A patch of protein that mixes arginines and acidic side chains with exposed backbone and a few nonpolar groups poses an awkward problem: a charge that complements one residue may repel its neighbor. Here an antibody Fv faces such a patch on a winged helix-turn-helix domain-containing protein from Nocardioides.

Target: MWEVQDVRLDPSTRRVWRGADEVVLSRKEFDLVHALISRAGEIVTRDELMRDVWHTSFWSSSKTIDVHLGWVRRKLGDDTRRPTLITTIRGRGLRFEVSAPVHGRASV

Starting design: VH: QVQLQQSGAELVKPGASVKISCKASGVTFTDHSINWVKQRPGKGLEWIGQIEPLDDVTNYNGKFKGKATLTADKSSSTAYMQLSSLSSEDSAVYFCARSNPSLGSGIFDYWGQGTSVTVSS VL: DIQMTQTTSSLSASLGDRVTISCRASQDIYNKLNWYQQKPDGTVKLLIYYASDLQSGVPSRFSGSGSGTDYSLTISNLEQEDIATYFCQQRYSRVRTFGGGTKLEIK

Predicted structure:
């Protein structure tokens, strides 16, 4: 069982909660959150996510990550403009935040 | 070629602090995390924590919170670990290592030479 | 924390032998398992990542296998330069943990 902020994830049952509410994720959405929350606070690269979630080391585009991230943010109630759970680190990858970050304006 | 050059051996008294450096070359400093690992004689390896030089975000092994403080200086491509309130249990060799961004987080493909810290009792 | 166990702390073998070093995780680590070599002079080198992927520049006599909780490093045609201590390490969790090491000596 992983618990970071108010998100809980159980790999054995493939169940996820935001606070008291269970959240139903697709298979890929679950695998995306699982790959990030297990290493919360670290930047997980797009190459690693493609390997861990989509089981490929050979890809021309990682747009499927962004599509699934959008669905995950919506289902977990994370803000796509100023996320508190999963942040995009441009040019590096994604990070599940250990605590809600204090973001400056987008111009930083 | 990536190189991680650590500062020299330290002989220190109990209760003091020490700061170990790890200078990276042959790589863009902000493209990877710097990790620190402790090795005591006859003991295994213990991961202390990591720092992301890009945004100074740190992650610590809970065992080392309050003991180790990780910082980075982008202008000199150098990561630092400060160890505080030293005791005999802190006598060890300390390594810095990078996570290779192309292989994945937590895969340490280059290691520094190690820094011996000896706490005299 | 995920405990990594190498039950064999030291191993003695002859040149040309095939040796296998075992590593067990306290839970599934989803093949996120690395192997490192530490030479007697203290230098550390990555051998294997993702349980079975060979790092660039590492001789093909090194191989990794396993899944779930049980992993192995195999060295075929043992050579003198293979005198070292071998560590497994999991990277599934944010808190990385290492096995206790297996010291390899050549008779």

All structures and outcomes here are computed, and none is measured. Numbering runs sequentially along each chain rather than following an antibody scheme. Each step mutates the incumbent, the best design so far, and is judged against it.

## Step 1: light-chain 95

What does V to N at position 95, in light-chain CDR-L3, do?

Result: It is predicted to be beneficial and gives a new incumbent. Neither residue holds a steady contact with the target, but light-chain S93 now rests against target W2, suggesting an indirect effect through loop shape.

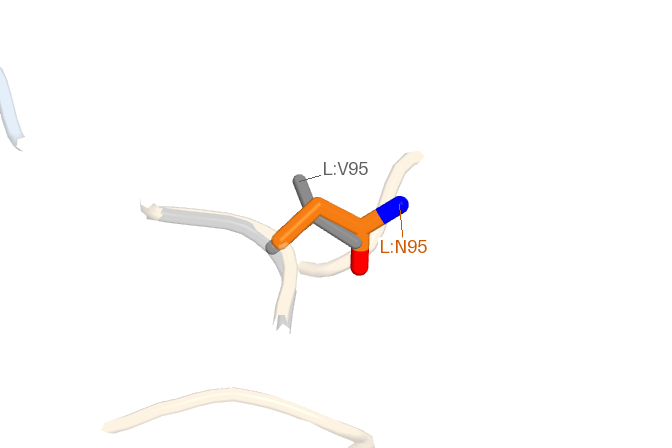
Light-chain V to N at position 95, with no target residue near enough to draw; close-ups show old side chains in gray, new in orange and target residues in blue. Only one of the repeated predictions is pictured each time, with dashes for its possible hydrogen bonds; the text counts only contacts that most of the models share.

## Step 2: heavy-chain 101

How does P to V at position 101, in heavy-chain CDR-H3, fare?

Result: The modelled interaction gets weaker, so proline stays. Proline grazes target T45, whereas valine lies against target R92, which loses a hydrogen bond to the backbone of heavy-chain D31. Valine may disturb that arginine's placement.

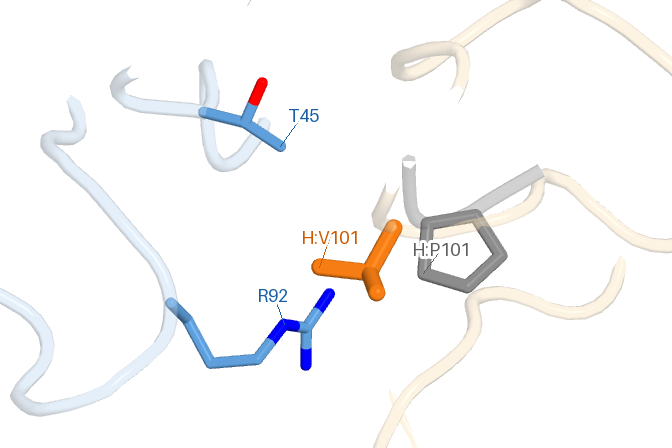
Heavy-chain P to V at position 101, with target T45 and R92.

## Step 3: heavy-chain 59 and 103

What follows from two heavy-chain mutations, N to G at position 59 (CDR-H2) and L to N at position 103 (CDR-H3)?

Result: A predicted loss, and both are dropped. Glycine gives up asparagine's packing against target G41 and the hydrogen bond to its backbone. Either residue at 103 only brushes target E48. The lost bond may matter, but neither mutation is tested alone.

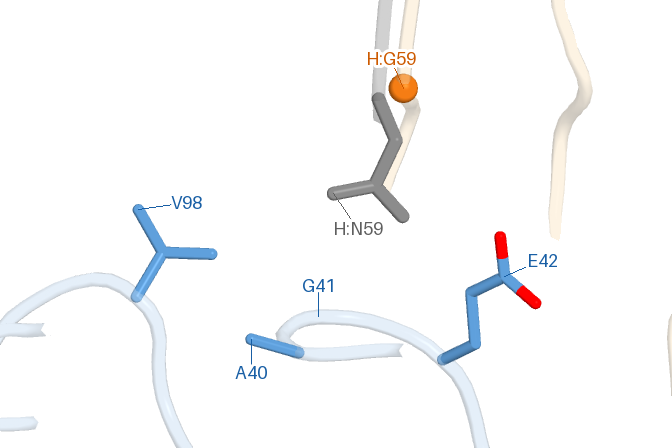
Heavy-chain N to G at position 59, with target A40, G41 and E42.

## Step 4: light-chain 93

What about S to D at position 93, in light-chain CDR-L3?

Result: It is predicted to be strongly deleterious, and serine remains. Both residues touch target W2, so contacts do not explain the loss. Stripping water from a carboxylate beside that ring may be costly.

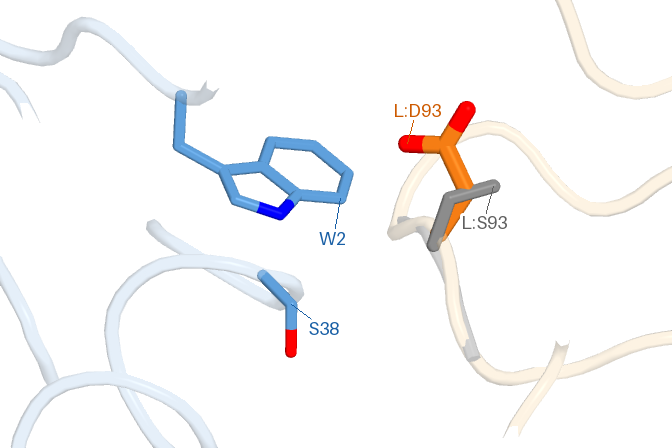
Light-chain S to D at position 93, with target W2 and S38.

## Step 5: light-chain 94

Next door in the light chain, what does R to T at position 94 do?

Result: It is predicted to improve binding and joins the incumbent. Both residues bond backbone to backbone with target S38, sit against target R39 and E42, and hydrogen-bond to the backbone of target A40. With contacts unchanged, one possible benefit is removing a flexible, positive side chain from beside R39.

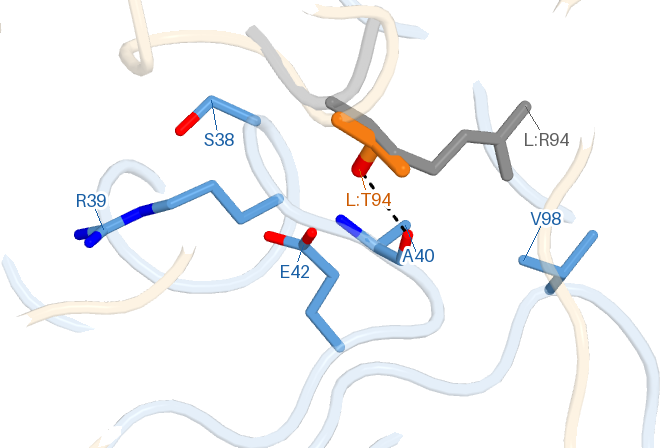
Light-chain R to T at position 94, with target S38, R39, A40 and E42.

## Step 6: light-chain 94

And light-chain T to H at position 94?

Result: The modelled interaction gets much weaker, so threonine stays. Histidine keeps the contacts with target S38 and R39 but loses those with A40 and E42. Its rigid ring probably fits this target loop poorly.

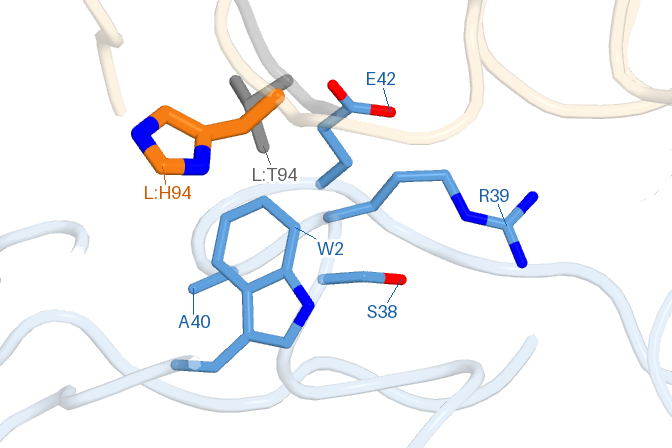
Light-chain T to H at position 94, with target S38, R39, A40 and E42.

## Step 7: heavy-chain 55

What comes of D to K at position 55, in heavy-chain CDR-H2?

Result: A large predicted loss, and the incumbent stands. Aspartate's salt bridge to target R95 disappears, and lysine merely skims target I89. Heavy-chain T30 and D31 also lose backbone hydrogen bonds to target R92, and heavy-chain E52 leaves target I43. Repulsion from the arginines may unsettle the whole patch.

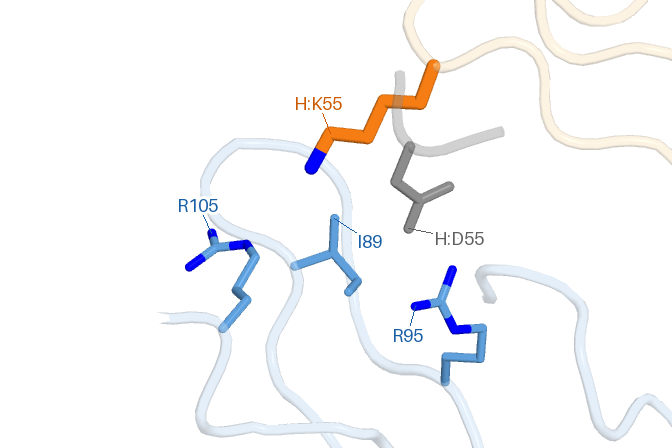
Heavy-chain D to K at position 55, with target I89 and R95.

## Step 8: heavy-chain 54

How does L to I at position 54, in heavy-chain CDR-H2, compare?

Result: It is predicted to be neutral and is not kept. Leucine lightly touches target I89 and R92, while isoleucine settles against R92. The two hydrophobic isomers appear interchangeable here.

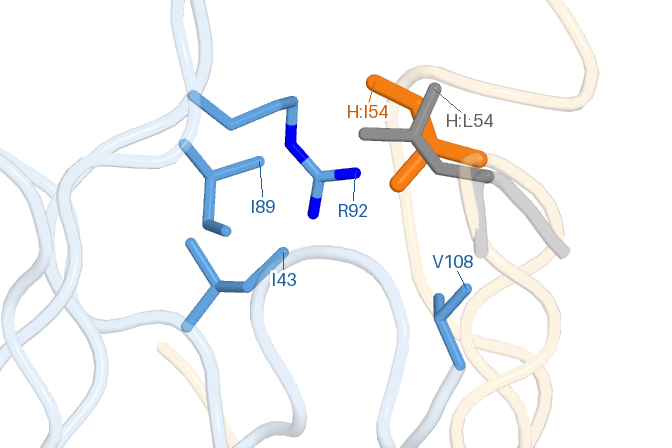
Heavy-chain L to I at position 54, with target I43, I89 and R92.

## Step 9: light-chain 92

What is the effect of Y to H at position 92, in light-chain CDR-L3?

Result: It is predicted to impair binding, so tyrosine remains. Histidine retains packing against target W2 and H34 and a backbone hydrogen bond to target S38. It loses the hydrogen bonds to W2 and H34 and the packing against S38, plausibly because it lacks tyrosine's reach and hydroxyl.

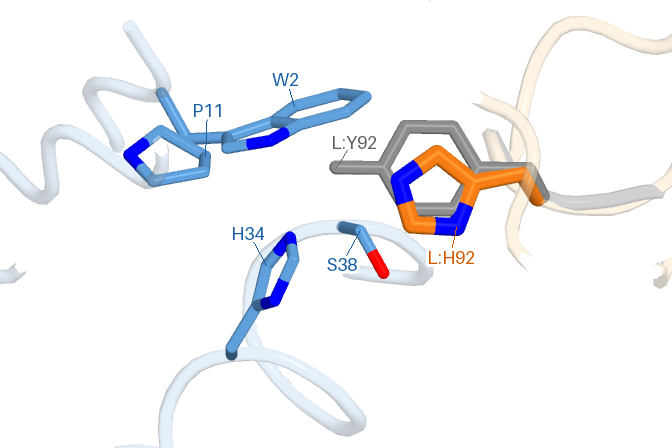
Light-chain Y to H at position 92, with target W2, H34 and S38.

## Step 10: heavy-chain 52 and light-chain 96

What happens when heavy-chain E to D at position 52 (CDR-H2) accompanies light-chain R to K at position 96 (CDR-L3)?

Result: The modelled interaction gets stronger, and both enter the incumbent. Each preserves its charge and salt bridge, heavy-chain D52 with target R92 and light-chain K96 with target E42. The shorter acid no longer touches target I43. These contacts do not explain the gain, and neither mutation can be credited alone.

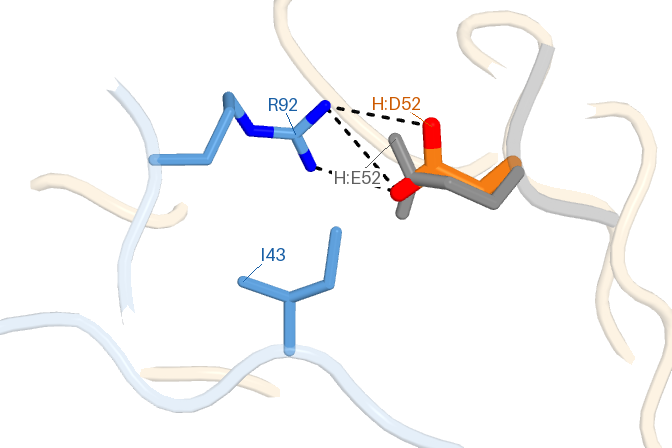
Heavy-chain E to D at position 52, with target I43 and R92.

## Step 11: heavy-chain 54

How does heavy-chain L to E at position 54 fare?

Result: It is predicted to be deleterious, and leucine stays. Glutamate loses the faint contact with target I89 and only grazes target R92, forming no salt bridge. Since isoleucine is tolerated, the position seems to prefer nonpolar side chains.

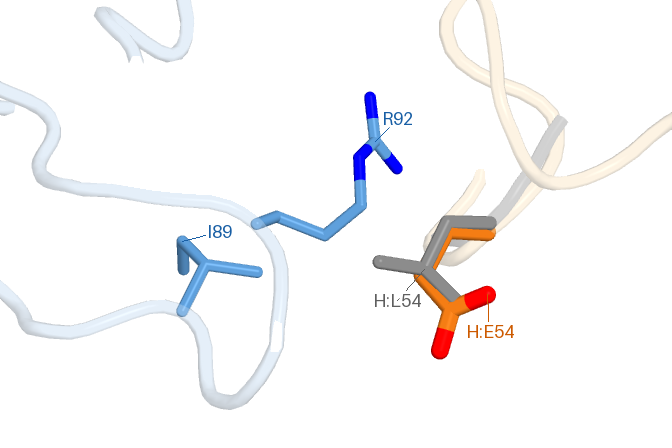
Heavy-chain L to E at position 54, with target I89 and R92.

## Step 12: heavy-chain 52

What does heavy-chain D to Y at position 52 do?

Result: Predicted binding is about the same, so aspartate is retained. Tyrosine trades the salt bridge with target R92 for packing against target E42 and I43 and a hydrogen bond to the I43 backbone. Heavy-chain Q50 also gains a hydrogen bond to target E42. The exchange seems to balance.

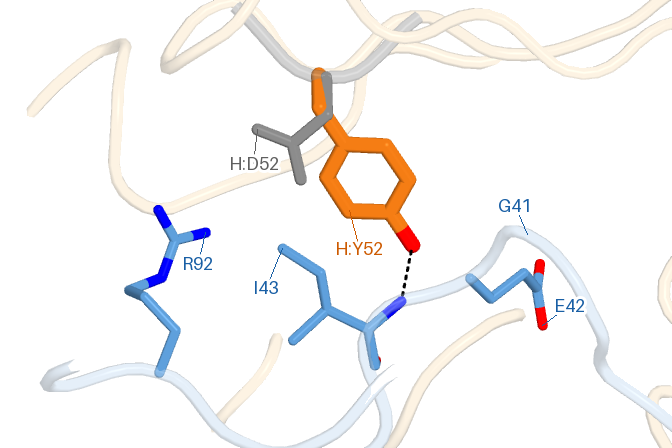
Heavy-chain D to Y at position 52, with target E42, I43 and R92.

## Step 13: light-chain 32

What follows from K to D at position 32, in light-chain CDR-L1?

Result: The reversal is predicted to be neutral and is set aside. Lysine pairs with target D52 while lying near target R39; aspartate pairs with R39 while lying near D52. Either charge thus meets one attraction and one repulsion. Elsewhere, new contacts with target R39 and E42 may offset the hydrogen bond lost between light-chain Y50 and target D52.

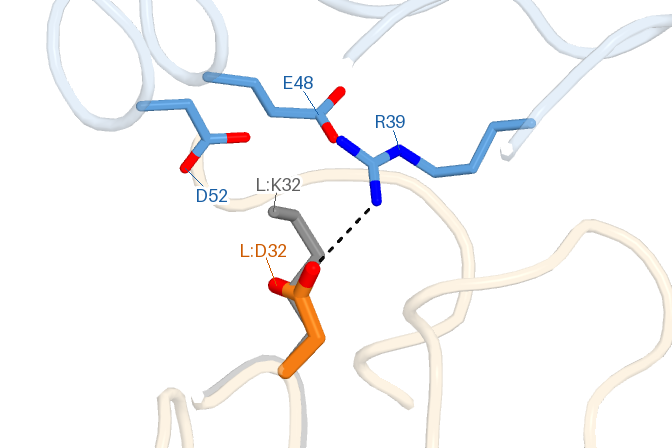
Light-chain K to D at position 32, with target R39, E48 and D52.

## Step 14: heavy-chain 101 and light-chain 94

What about heavy-chain P to R at position 101 together with light-chain T to E at position 94?

Result: A large predicted loss, and neither is kept. Where proline skims target T45, arginine presses against the like-charged target R92. Glutamate retains only the backbone bond to target S38, losing R39, A40 and E42, and heavy-chain Q50 also leaves target E42. Either mutation, or both, could be responsible.

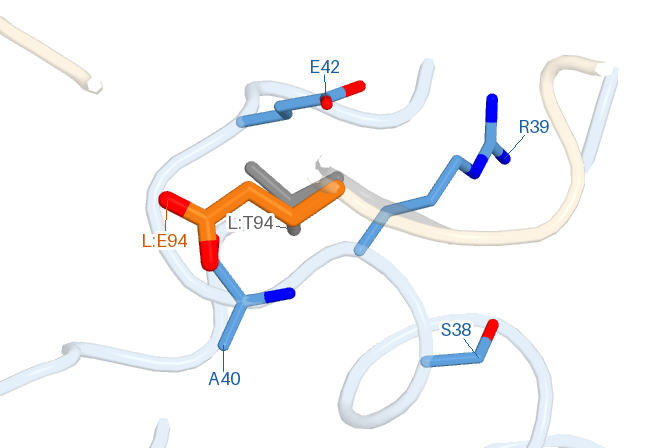
Light-chain T to E at position 94, with target S38, R39, A40 and E42.

## Step 15: heavy-chain 55

How does heavy-chain D to Q at position 55 compare?

Result: It is predicted to impair binding, so aspartate stays. Glutamine leans on target I89 but forfeits the salt bridge to target R95. Light-chain Y50 gains a hydrogen bond to target E48, while heavy-chain Q50 loses contact with target E42. Lysine's larger loss suggests that charge matters here: negative first, neutral next, positive last.

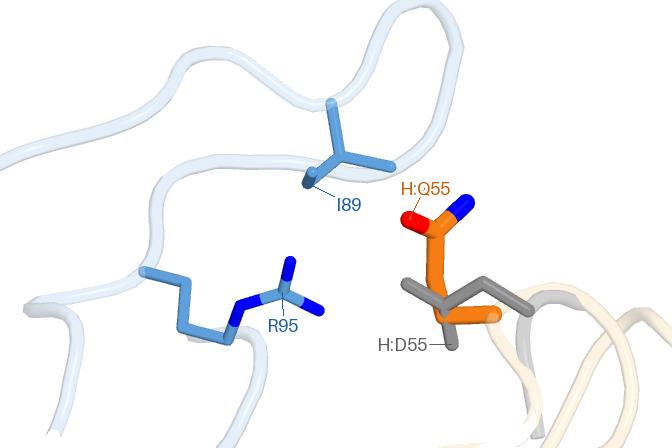
Heavy-chain D to Q at position 55, with target I89 and R95.

## Step 16: light-chain 50

What comes of Y to N at position 50, in light-chain CDR-L2?

Result: The modelled interaction is little changed, and the incumbent stands. Tyrosine's packing against target R51 and hydrogen bond to target D52 vanish, as does the salt bridge from light-chain D53 to R51. Asparagine makes no steady contact, so this patch apparently contributes little overall.

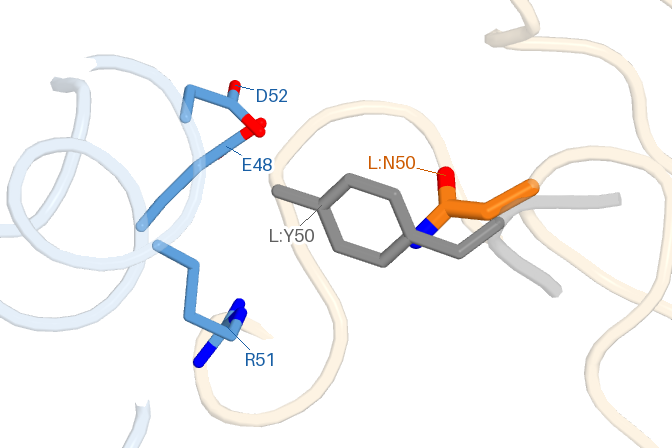
Light-chain Y to N at position 50, with target E48, R51 and D52.

## Step 17: heavy-chain 105

What does S to R at position 105, in heavy-chain CDR-H3, do?

Result: It is predicted to be strongly deleterious, and serine remains. Serine's hydrogen bond to target E42 gives way to packing against target E42 and I43 and backbone hydrogen bonds with target R39 and E48. However, the arginine approaches target R92, and light-chain K96 now lies near target R39. Crowded positive charges probably outweigh the added contacts.

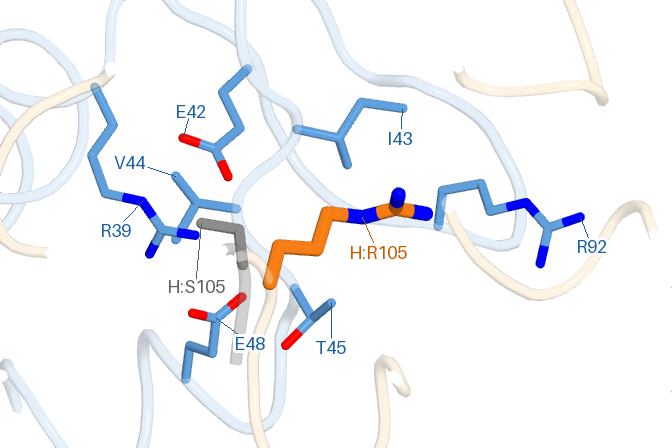
Heavy-chain S to R at position 105, with target R39, E42, I43, E48 and R92.

## Step 18: light-chain 30

How does Y to N at position 30, in light-chain CDR-L1, fare?

Result: The modelled interaction gets weaker, so tyrosine is kept. Its ring lies against target H34, which asparagine scarcely reaches, suggesting that this helix surface needs a broad side chain.

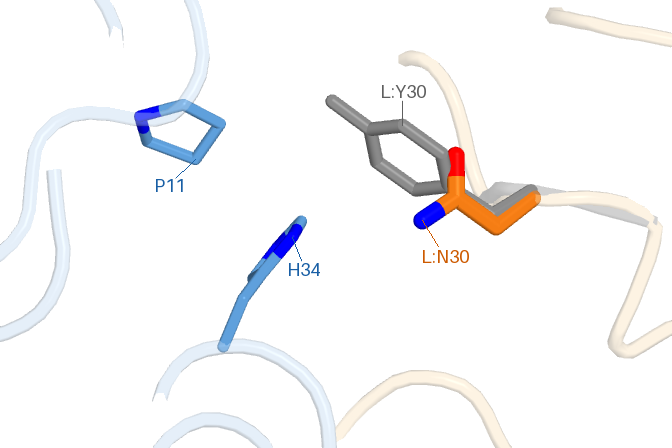
Light-chain Y to N at position 30, with target P11 and H34.

## What the predictions favor

The best design is the incumbent from step 10, carrying heavy-chain D52 and light-chain T94, N95 and K96. It shows a large predicted gain over the start, with a confidently modelled interface.

Final design: VH: QVQLQQSGAELVKPGASVKISCKASGVTFTDHSINWVKQRPGKGLEWIGQIDPLDDVTNYNGKFKGKATLTADKSSSTAYMQLSSLSSEDSAVYFCARSNPSLGSGIFDYWGQGTSVTVSS VL: DIQMTQTTSSLSASLGDRVTISCRASQDIYNKLNWYQQKPDGTVKLLIYYASDLQSGVPSRFSGSGSGTDYSLTISNLEQEDIATYFCQQRYSTNKTFGGGTKLEIK

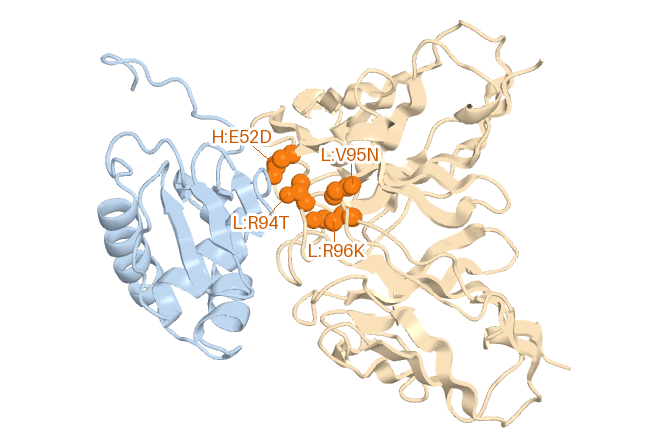
The final complex, with the target pale blue, the binder pale orange and side chains that differ from the start as orange spheres.

On the heavy chain, the predictions favor an acid at 55 facing target R95, a nonpolar residue at 54, proline at 101 and a small hydrogen-bonding residue at 105. Position 52 accepts aspartate or tyrosine. Asparagine at 59 may help, though the evidence comes from a paired mutation.

On the light chain, they favor tyrosines at 30 and 92 against target H34, with 92 also reaching target W2. Serine suits 93, compact, polar threonine suits 94, and asparagine suits 95, while a positive residue at 96 pairs with target E42. Positions 32 and 50 appear more forgiving.

The predictions argue against adding positive charge near target R92 and R95, placing an acid at heavy-chain 54 or light-chain 93, and putting histidine at light-chain 94.